The target is a nucleotidyltransferase domain-containing protein from an uncultured Adlercreutzia species, possibly one domain of it: MAKIEKRYPLSLSDEYLDRVIDSIVGAVDTEQIYVFGSYARGEETPASDLDLYVVTDDDRGRFKCMDDIAWALMWMDMPKDVLANTVEEFNTRRKTLSAVESMVDREGVLLYG

The starting binder is a nanobody of 125 residues: DVQLVESGGGSVQAGGSLRLSCAASGKTFPIVPMGWFRQAPGKEREGVAAGRPSSGDTYYADSVKGRFTVSLDNAENTVYLQMNSLKPEDTALYYCAAHVLLPLDDGQVILRWYWGQGTQVTVSS

Computed backbone of the complex, before any changes:
């Protein structure tokens, strides 16, 4: 159950974002979902991908989790990039400036968790 | 790095059949779901059919169920859409789409969505 305010700076409707959240949460055990990249910075163009980072505690292995997410999001017709990692990996990698997780930590918009 | 290339579009009379193909080219890792969307003039893009290689699961929009069949050739990274009993309302630009797993420089894997450029299907009454 998410307690986070779901205001987002631009172009994506609350209904669309709720569908994204519900799809991912239905596919894997989800701790958090972030938007990052151009959508999080308010710099997106029509050509921009929606960049999503999923923090998961699902123990089925990365391939199975990513395959389930890919199928759940197949119906969303917008370009998407999805990364997923465990809570432990996210917390470790967010401390490393060259890791994408530090960018998520710095500028990501929390959608869920 | 990955391109989806559609083929098989064209013009056909109502009641006819067409088969679309979409091949993923470039360096790819295991292809996860692939499928088809379409957009008719003045309408929103809609999902048509998709397949999931890991399970064999398929999806079909209600408007095409029973008439269209999606199939995948995992060895060739190719998805097909067999379209039978075509109707004028099936006229649209048909796009292939896929989620692809790609390695990143830091050893992580990203799931990335790709679109093709589309192939036109026109059904005359």
């Amino acid at each position: 159950m998410a307690k986070i305010e779901k205001r987002y700076p631009l172009s994506l409707s609350d209904e669309y974002l709720d569908r994204v959240i519900d799809s991912i949460v239905g596919a894997v055990d989800t701790e958090q979902i972030y938007v990052f990249g151009s959508y999080a910075r308010g710099e997106e163009t029509p050509a921009s991908d929606l960049d999503l980072y999923v923090v998961t505690d699902d123990d089925r292995g990365r391939f199975k989790c990513m395959d389930d997410i890919a199928w759940a999001l197949m119906w969303m017709d917008m370009p998407k990039d999805v990364l997923a990692n465990t809570v432990e990996e996210f917390n470790t990698r967010r401390k490393t400036l060259s890791a994408v997780e530090s960018m998520v930590d710095r500028e990501g918009v929390l959608l869920y968790g | 790095d990955v391109q989806l290339v559609e083929s098989g579009g064209g013009s056909v009379q109502a009641g006819g059949s067409l088969r679309l193909s979409c091949a993923a080219s470039g360096k790819t890792f295991p292809i996860v779901p692939m499928g088809w969307f379409r957009q008719a003039p003045g309408k929103e893009r809609e999902g048509v059919a998709a397949g999931r290689p890991s399970s064999g699961d398929t999806y079909y929009a209600d408007s095409v169920k029973g008439r269209f069949t999606v199939s995948l050739d995992n060895a060739e990274n190719t998805v097909y859409l067999q379209m039978n009993s075509l109707k004028p309302e099936d006229t649209a630009l048909y796009y292939c789409a896929a989620h692809v797993l790609l390695p990143l420089d830091d050893g992580q894997v990203i799931l990335r969505w790709y679109w093709g450029q589309g192939t036109q299907v026109t059904v005359s009454s």

The site centers on a target helix that presents F63, M66, A70 and W71 beside the acidic D67 and D68. A loop bearing M74 and W75 leads from there into a strand that includes K80, D81, V82 and L83. The binder's CDR1 and CDR2 loops meet the helix, its framework meets the target's loop, and CDR3 touches the helix while pairing with the strand through backbone hydrogen bonds.

Numbering is sequential along each chain and follows no antibody scheme. Every structure and binding outcome here is computed, not measured.

## Mutant 1: P33V

Binder P33, in CDR1, rests against target A70, W71 and M74. In the P33V variant, the predicted bond with the target is stronger than in the starting design.

Valine touches the same residues, while binder F37 gains target M74 and binder H99 moves its hydrogen bond from the backbone of target A70 to that of K80. Removing the rigid proline may let the interface settle differently. This mutant becomes the running best.

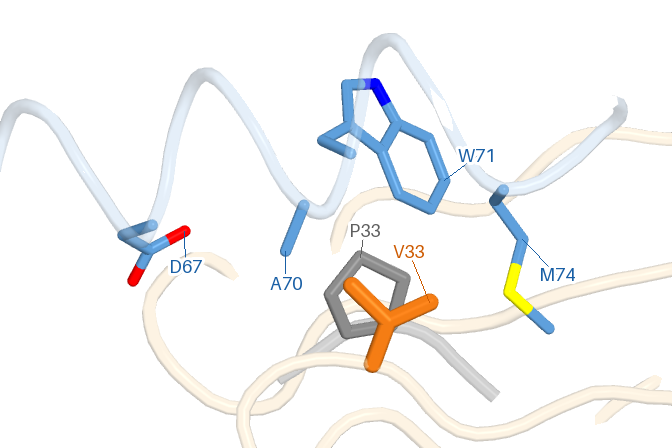
P33V beside target D67, A70, W71 and M74, with the old side chain gray, the new one orange and the target's residues blue. In every panel, a dashed line is a polar contact in that particular model; the text follows the consensus of the predictions, so the two can differ.

## Mutant 2: L111P and W113F

In CDR3, L111 contacts target M66, A70 and V82 and pairs with the V82 backbone, while W113 lies against target M74, P79 and K80. Here's the takeaway for this pair: predicted binding deteriorates sharply.

The binder cannot be placed reliably, so there are no new contacts to read. Proline is a plausible culprit because it lacks the amide hydrogen used in strand pairing, but this mutant does not separate the two mutations.

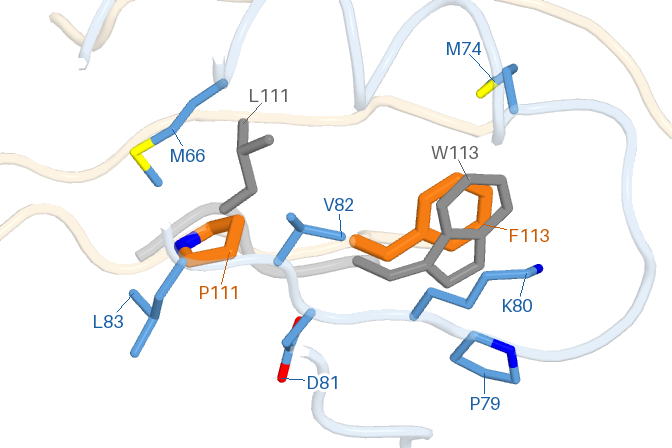
L111P and W113F with target M66, M74 and P79 through L83.

## Mutant 3: Y59F and L111P

Y59, in CDR2, leans on target W71 and W75, and binder L111 sits between the target's helix and strand. On the matter of Y59F with L111P, modelled binding suffers badly.

F59 keeps both tryptophans and adds target M74. P111 loses target A70 and V82, including the backbone hydrogen bond, and touches M66, D81 and L83. Broken strand pairing is the likelier cause.

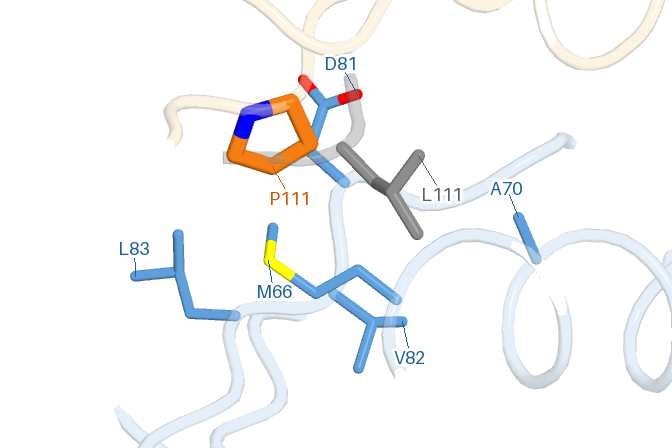
L111P with target M66, A70, D81, V82 and L83.

## Mutant 4: T58S

T58, in CDR2, only grazes target W71. Note that T58S is expected to leave the complex about as stable as before.

Serine is just as peripheral, so the missing methyl group probably contributes little. The running best still carries P33V alone.

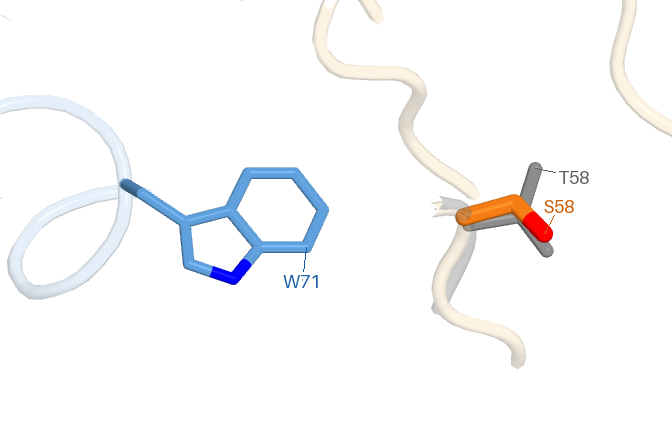
T58S near target W71.

## Mutant 5: R112P and W113L

In CDR3, R112 forms a salt bridge with target D81, and W113 covers target M74, P79 and K80. The predicted verdict on this variant is a severely impaired binder.

Both new residues make only glancing contact, and the salt bridge is gone. Proline may also distort the segment that runs along the target's strand, though the blame cannot be divided between the mutations.

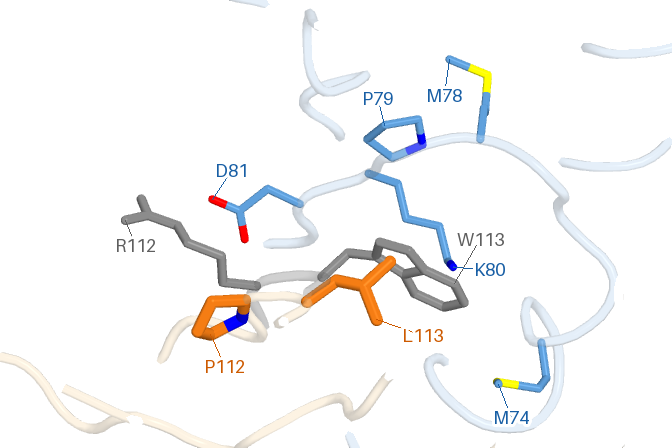
R112P and W113L with target M74 and M78 through D81.

## Mutant 6: V33E

Binder V33 sits against target A70, W71 and M74. V33E brings essentially no change in predicted binding.

Glutamate keeps those contacts and hydrogen-bonds to the W71 backbone, but places its negative charge near target D67. Gain and penalty may cancel. That such different side chains perform alike suggests the earlier benefit comes from losing proline. Valine stays.

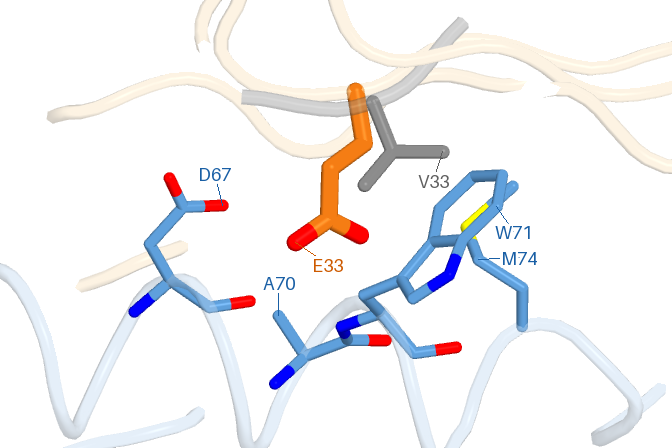
V33E with target D67, A70, W71 and M74.

## Mutant 7: V109E

V109, in CDR3, touches target F63. In the V109E variant, the computed bond with the target is about as strong as in the running best.

Glutamate retains F63 and adds a salt bridge and a backbone hydrogen bond to target R62. Losses elsewhere, including binder L101's contact with target M66, may offset these, as may the cost of stripping water from the charges. The mutation is not kept.

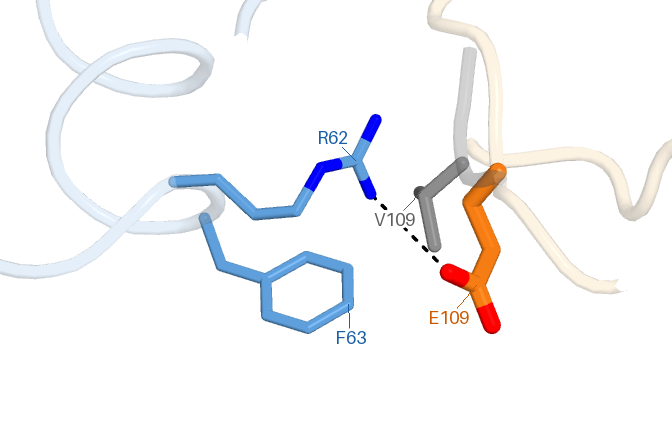
V109E with target R62 and F63.

## Mutant 8: G51W

Binder G51, in CDR2, scarcely reaches target W71. The takeaway for G51W is that predicted binding holds steady.

Even tryptophan makes little contact, which suggests that this position does not direct its side chain at the target. Glycine remains.

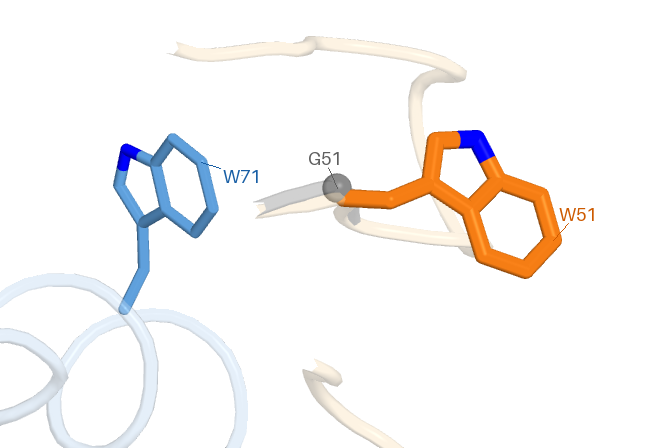
G51W near target W71.

## Mutant 9: L111H

Binder L111 nestles among target M66, A70 and V82. As for L111H, binding is predicted to suffer.

Histidine keeps these neighbors and the backbone hydrogen bond to V82, so the side chain itself seems to matter. A polar ring probably suits this greasy patch less well than leucine does.

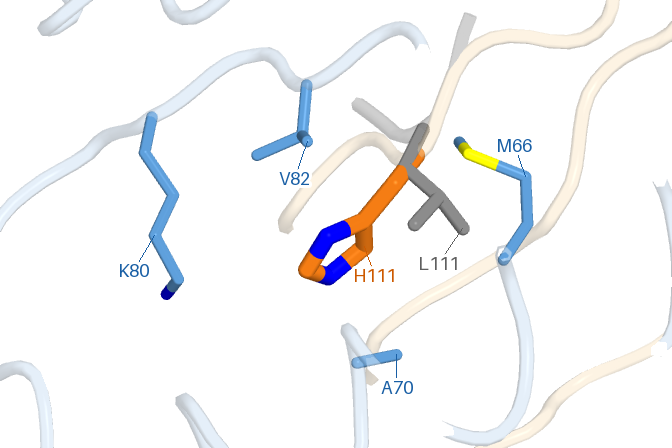
L111H with target M66, A70, K80 and V82.

## Mutant 10: L101I and L111Y

Both of these CDR3 leucines contact target M66, and L111 also meets target A70 and V82. Together, L101I and L111Y are expected to weaken the complex greatly.

I101 adds target F63, while Y111 keeps its backbone pairing and extends to target L73 and K80. These added contacts do not explain the drop. Tyrosine may be too bulky here, as shifts at binder F37 and Y59 hint, but L101I could contribute.

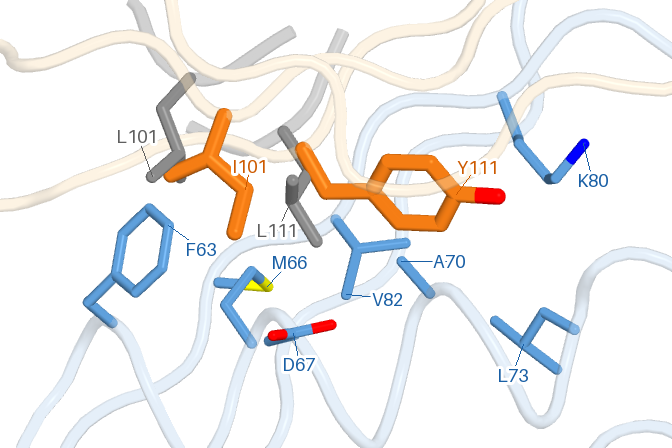
L101I and L111Y with target F63, M66, A70, L73, K80 and V82.

## Mutant 11: Y59F

Binder Y59 lies against target W71 and W75, and this time it changes alone. The computed verdict on Y59F is an equivalent binder.

Phenylalanine holds both contacts, so the hydroxyl appears dispensable. This also points to L111P as the source of the damage in mutant 3. The running best is unchanged.

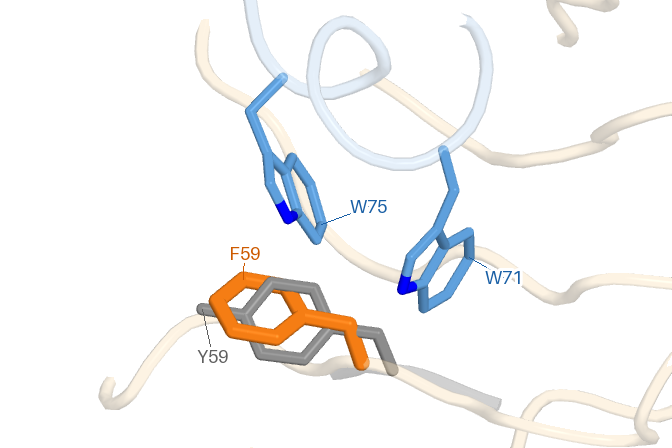
Y59F with target W71 and W75.

## Mutant 12: V32I and I110M

V32, in CDR1, touches target D67 and A70, and I110, in CDR3, lies across target D81 and L83. V32I with I110M gives no appreciable change in modelled binding.

I32 reaches target F63, and M110 keeps the same strand partners, although binder R112 loses some packing against D81. The mutations may be neutral or may offset each other, and neither is kept.

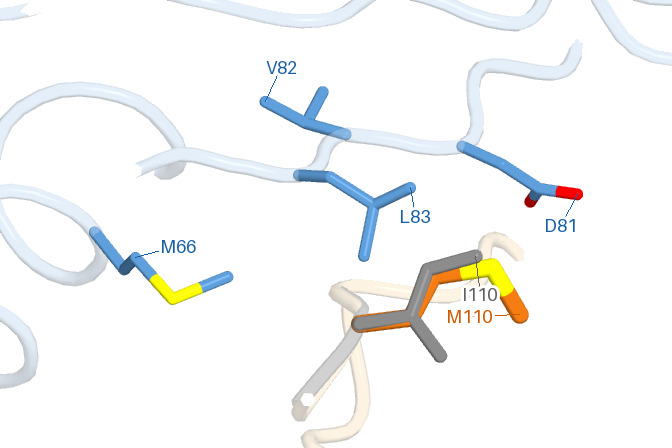
I110M with target M66, D81, V82 and L83.

## Mutant 13: D57L and L101H

D57, in CDR2, contacts target W71, and binder L101 contacts target M66. In this variant, the predicted bond with the target is weaker than in the running best.

L57 still meets W71. H101 leaves M66 for target F63 and a hydrogen bond to target D67, which loses its salt bridge with binder R52 and its hydrogen bond with binder S54. Disruption of this polar network probably explains the result, and either mutation could be responsible.

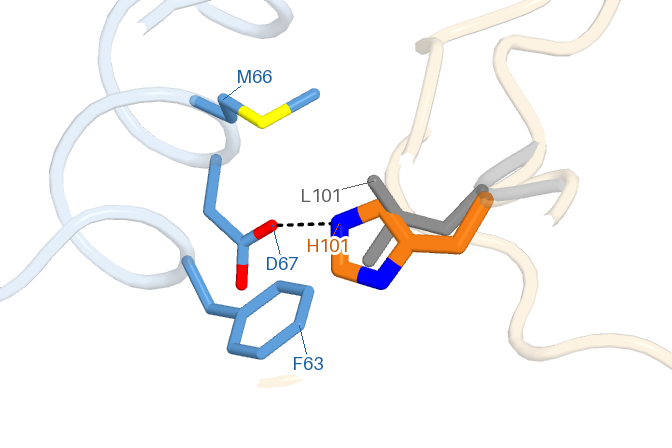
L101H with target F63, M66 and D67.

## Mutant 14: I110V and W113F

Binder I110 spans target D81 and L83, while binder W113 covers target M74, P79 and K80. Here's the takeaway for these mutations: predicted binding improves.

V110 keeps its partners. F113 touches target D77 and pairs with the K80 backbone. Nearby, binder L111 gains target I69, and binder H99 returns to the target's A70 backbone and L73. Smaller side chains may let CDR3 seat more closely, though neither earns the credit alone. Both join P33V in the running best.

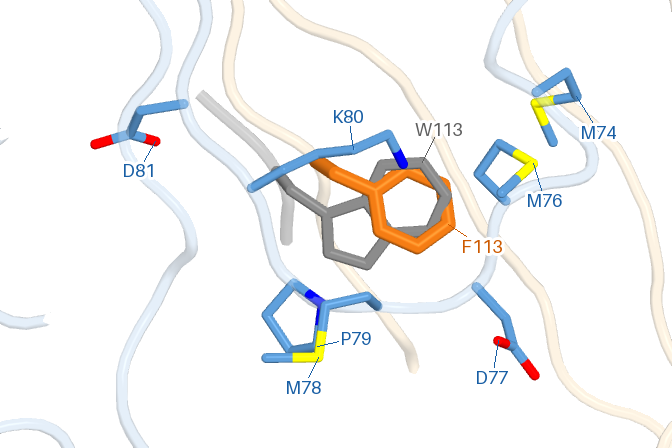
W113F with target M74 and M76 through D81.

## Mutant 15: L111N and R112M

Binder L111 now contacts target I69, A70 and V82, and binder R112 keeps its salt bridge to target D81. With L111N and R112M, computed binding suffers heavily.

N111 preserves the backbone pairing with V82 but loses the helix, and M112 cannot form the salt bridge. Giving up a hydrophobic anchor and a charge pair together probably accounts for the large drop.

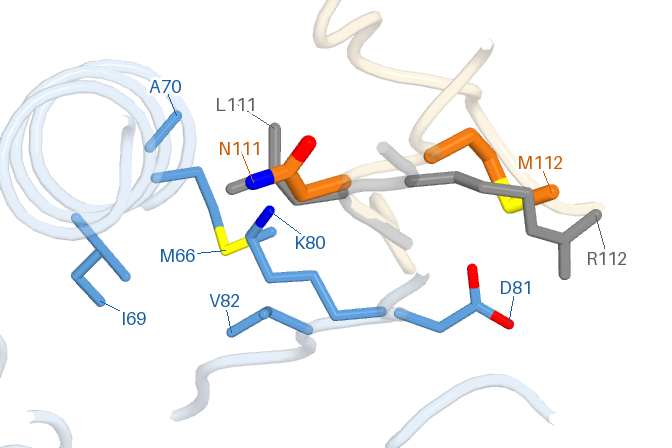
L111N and R112M with target M66, I69, A70, K80, D81 and V82.

## Mutant 16: T58I and Y59F

In CDR2, T58 brushes target W71, while Y59 rests on target W71 and W75. The two mutations are expected to leave the complex essentially unchanged.

Both positions keep their previous contacts, consistent with the earlier neutral substitutions there. Neither mutation is carried forward.

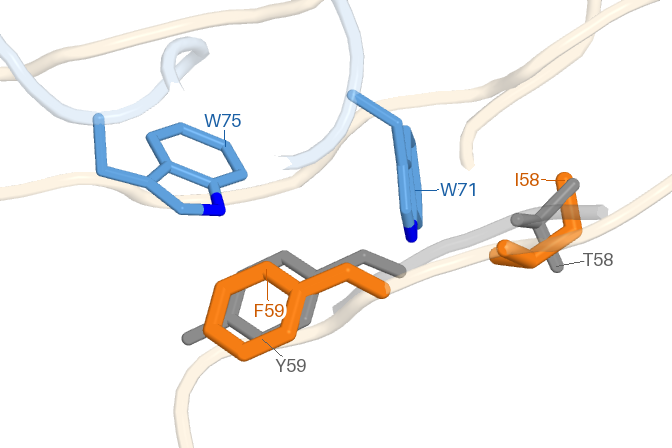
T58I and Y59F with target W71 and W75.

## Mutant 17: V32L and V109I

In the running best, binder V32 touches only target F63, and binder V109 skims target R62, M66, V82 and L83. The predicted verdict on V32L with V109I is an improved binder.

L32 spreads over target F63, M66, D67 and A70, and I109 settles against target R62 and M66. The slightly larger hydrophobic side chains seem to fill space along the helix, though their separate shares are unknown. Both enter the running best.

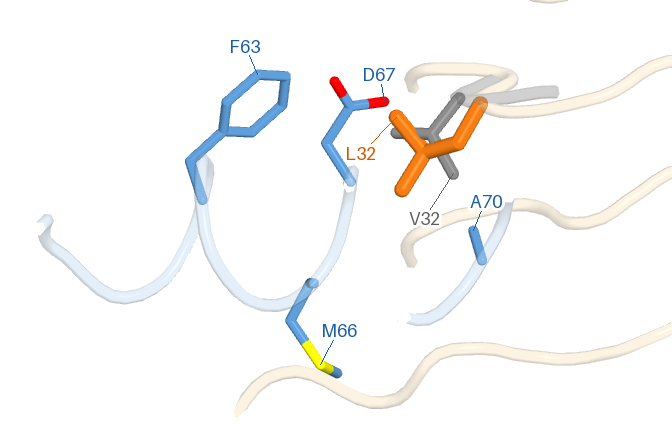
V32L with target F63, M66, D67 and A70.

## Mutant 18: T58M and F113D

Binder T58 remains at the fringe of target W71. Binder F113 lies along target D77, M78 and P79 and pairs with the K80 backbone. T58M with F113D makes no real change in predicted binding.

M58 stays peripheral. D113 keeps P79 and the backbone pairing and adds a salt bridge to K80, which may compensate for the lost ring. The mutant is not adopted.

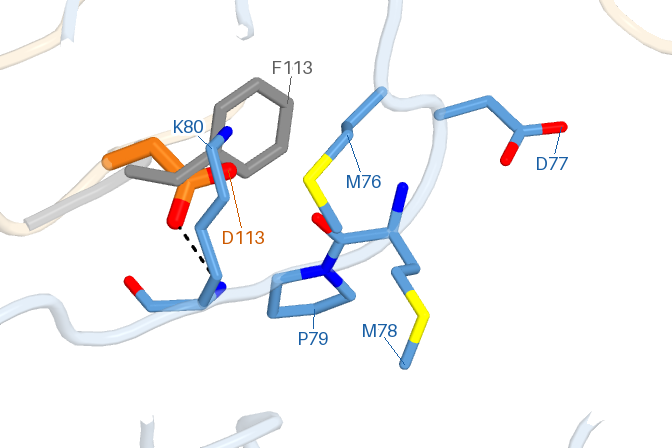
F113D with target M76 through K80.

## Mutant 19: V33F and V110R

Binder V33 contacts target A70 and W71, and binder V110 contacts target D81 and L83. In this variant, the modelled bond with the target is weaker than in the running best.

F33 trades A70 for target M74, and binder R52 loses its hydrogen bond to the target's D67 backbone. R110 adds a salt bridge to D81. Phenylalanine may crowd the helix, but the contacts do not settle which mutation is at fault.

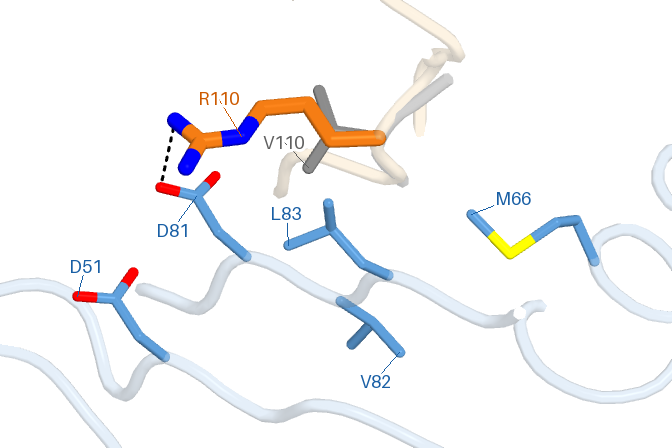
V110R with target D51, M66, D81, V82 and L83.

## The resulting design and what the target wants

The best design overall is mutant 17, which carries V32L, P33V, V109I, I110V and W113F and is predicted to bind far better than the start.

Its sequence is: DVQLVESGGGSVQAGGSLRLSCAASGKTFPILVMGWFRQAPGKEREGVAAGRPSSGDTYYADSVKGRFTVSLDNAENTVYLQMNSLKPEDTALYYCAAHVLLPLDDGQIVLRFYWGQGTQVTVSS

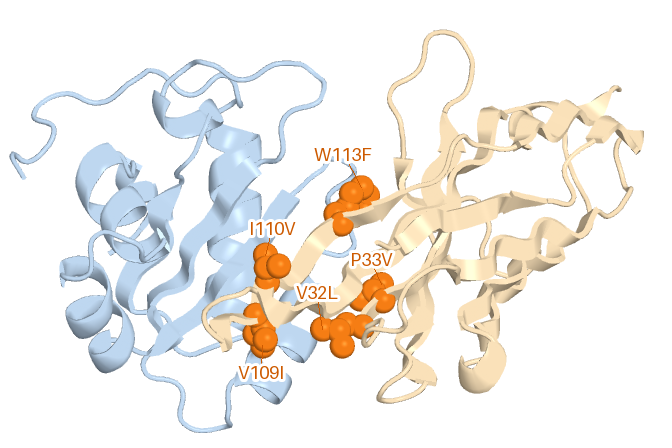
The whole final complex, with the target pale blue, the binder pale orange and the side chains that differ from the start as orange spheres.

The predictions favor a CDR3 that pairs with the target's strand, through the backbones of binder positions 111 and 113, while gripping the neighboring helix. Leucine at 111 does both, reaching target M66, I69, A70 and V82. Every mutant that replaces it fares worse, although only histidine is tested alone. Beside it, the favored design has a compact valine at 110 and an arginine at 112 facing target D81. Position 113 is more permissive, accepting phenylalanine or aspartate with the backbone pairing intact.

Along the helix, the predictions favor aliphatic side chains of moderate size: leucine at binder positions 32 and 101, isoleucine at 109, and valine over proline at 33, where glutamate is also tolerated. Binder R52 and S54 supply polar partners for the target's acidic D67, with R52 also reaching D68. Either tyrosine or phenylalanine at binder position 59 serves against target W71, and the substitutions tried at 51 and 58 offer little.

The changes to avoid, by these predictions, are proline in the pairing segment, polar or bulky residues at 111, and combinations that break the binder's salt bridges to target D67 or D81. A large ring at 33 is also suspect. An added salt bridge or contact does not by itself ensure better predicted binding, and the gains here all come with modest changes in hydrophobic shape.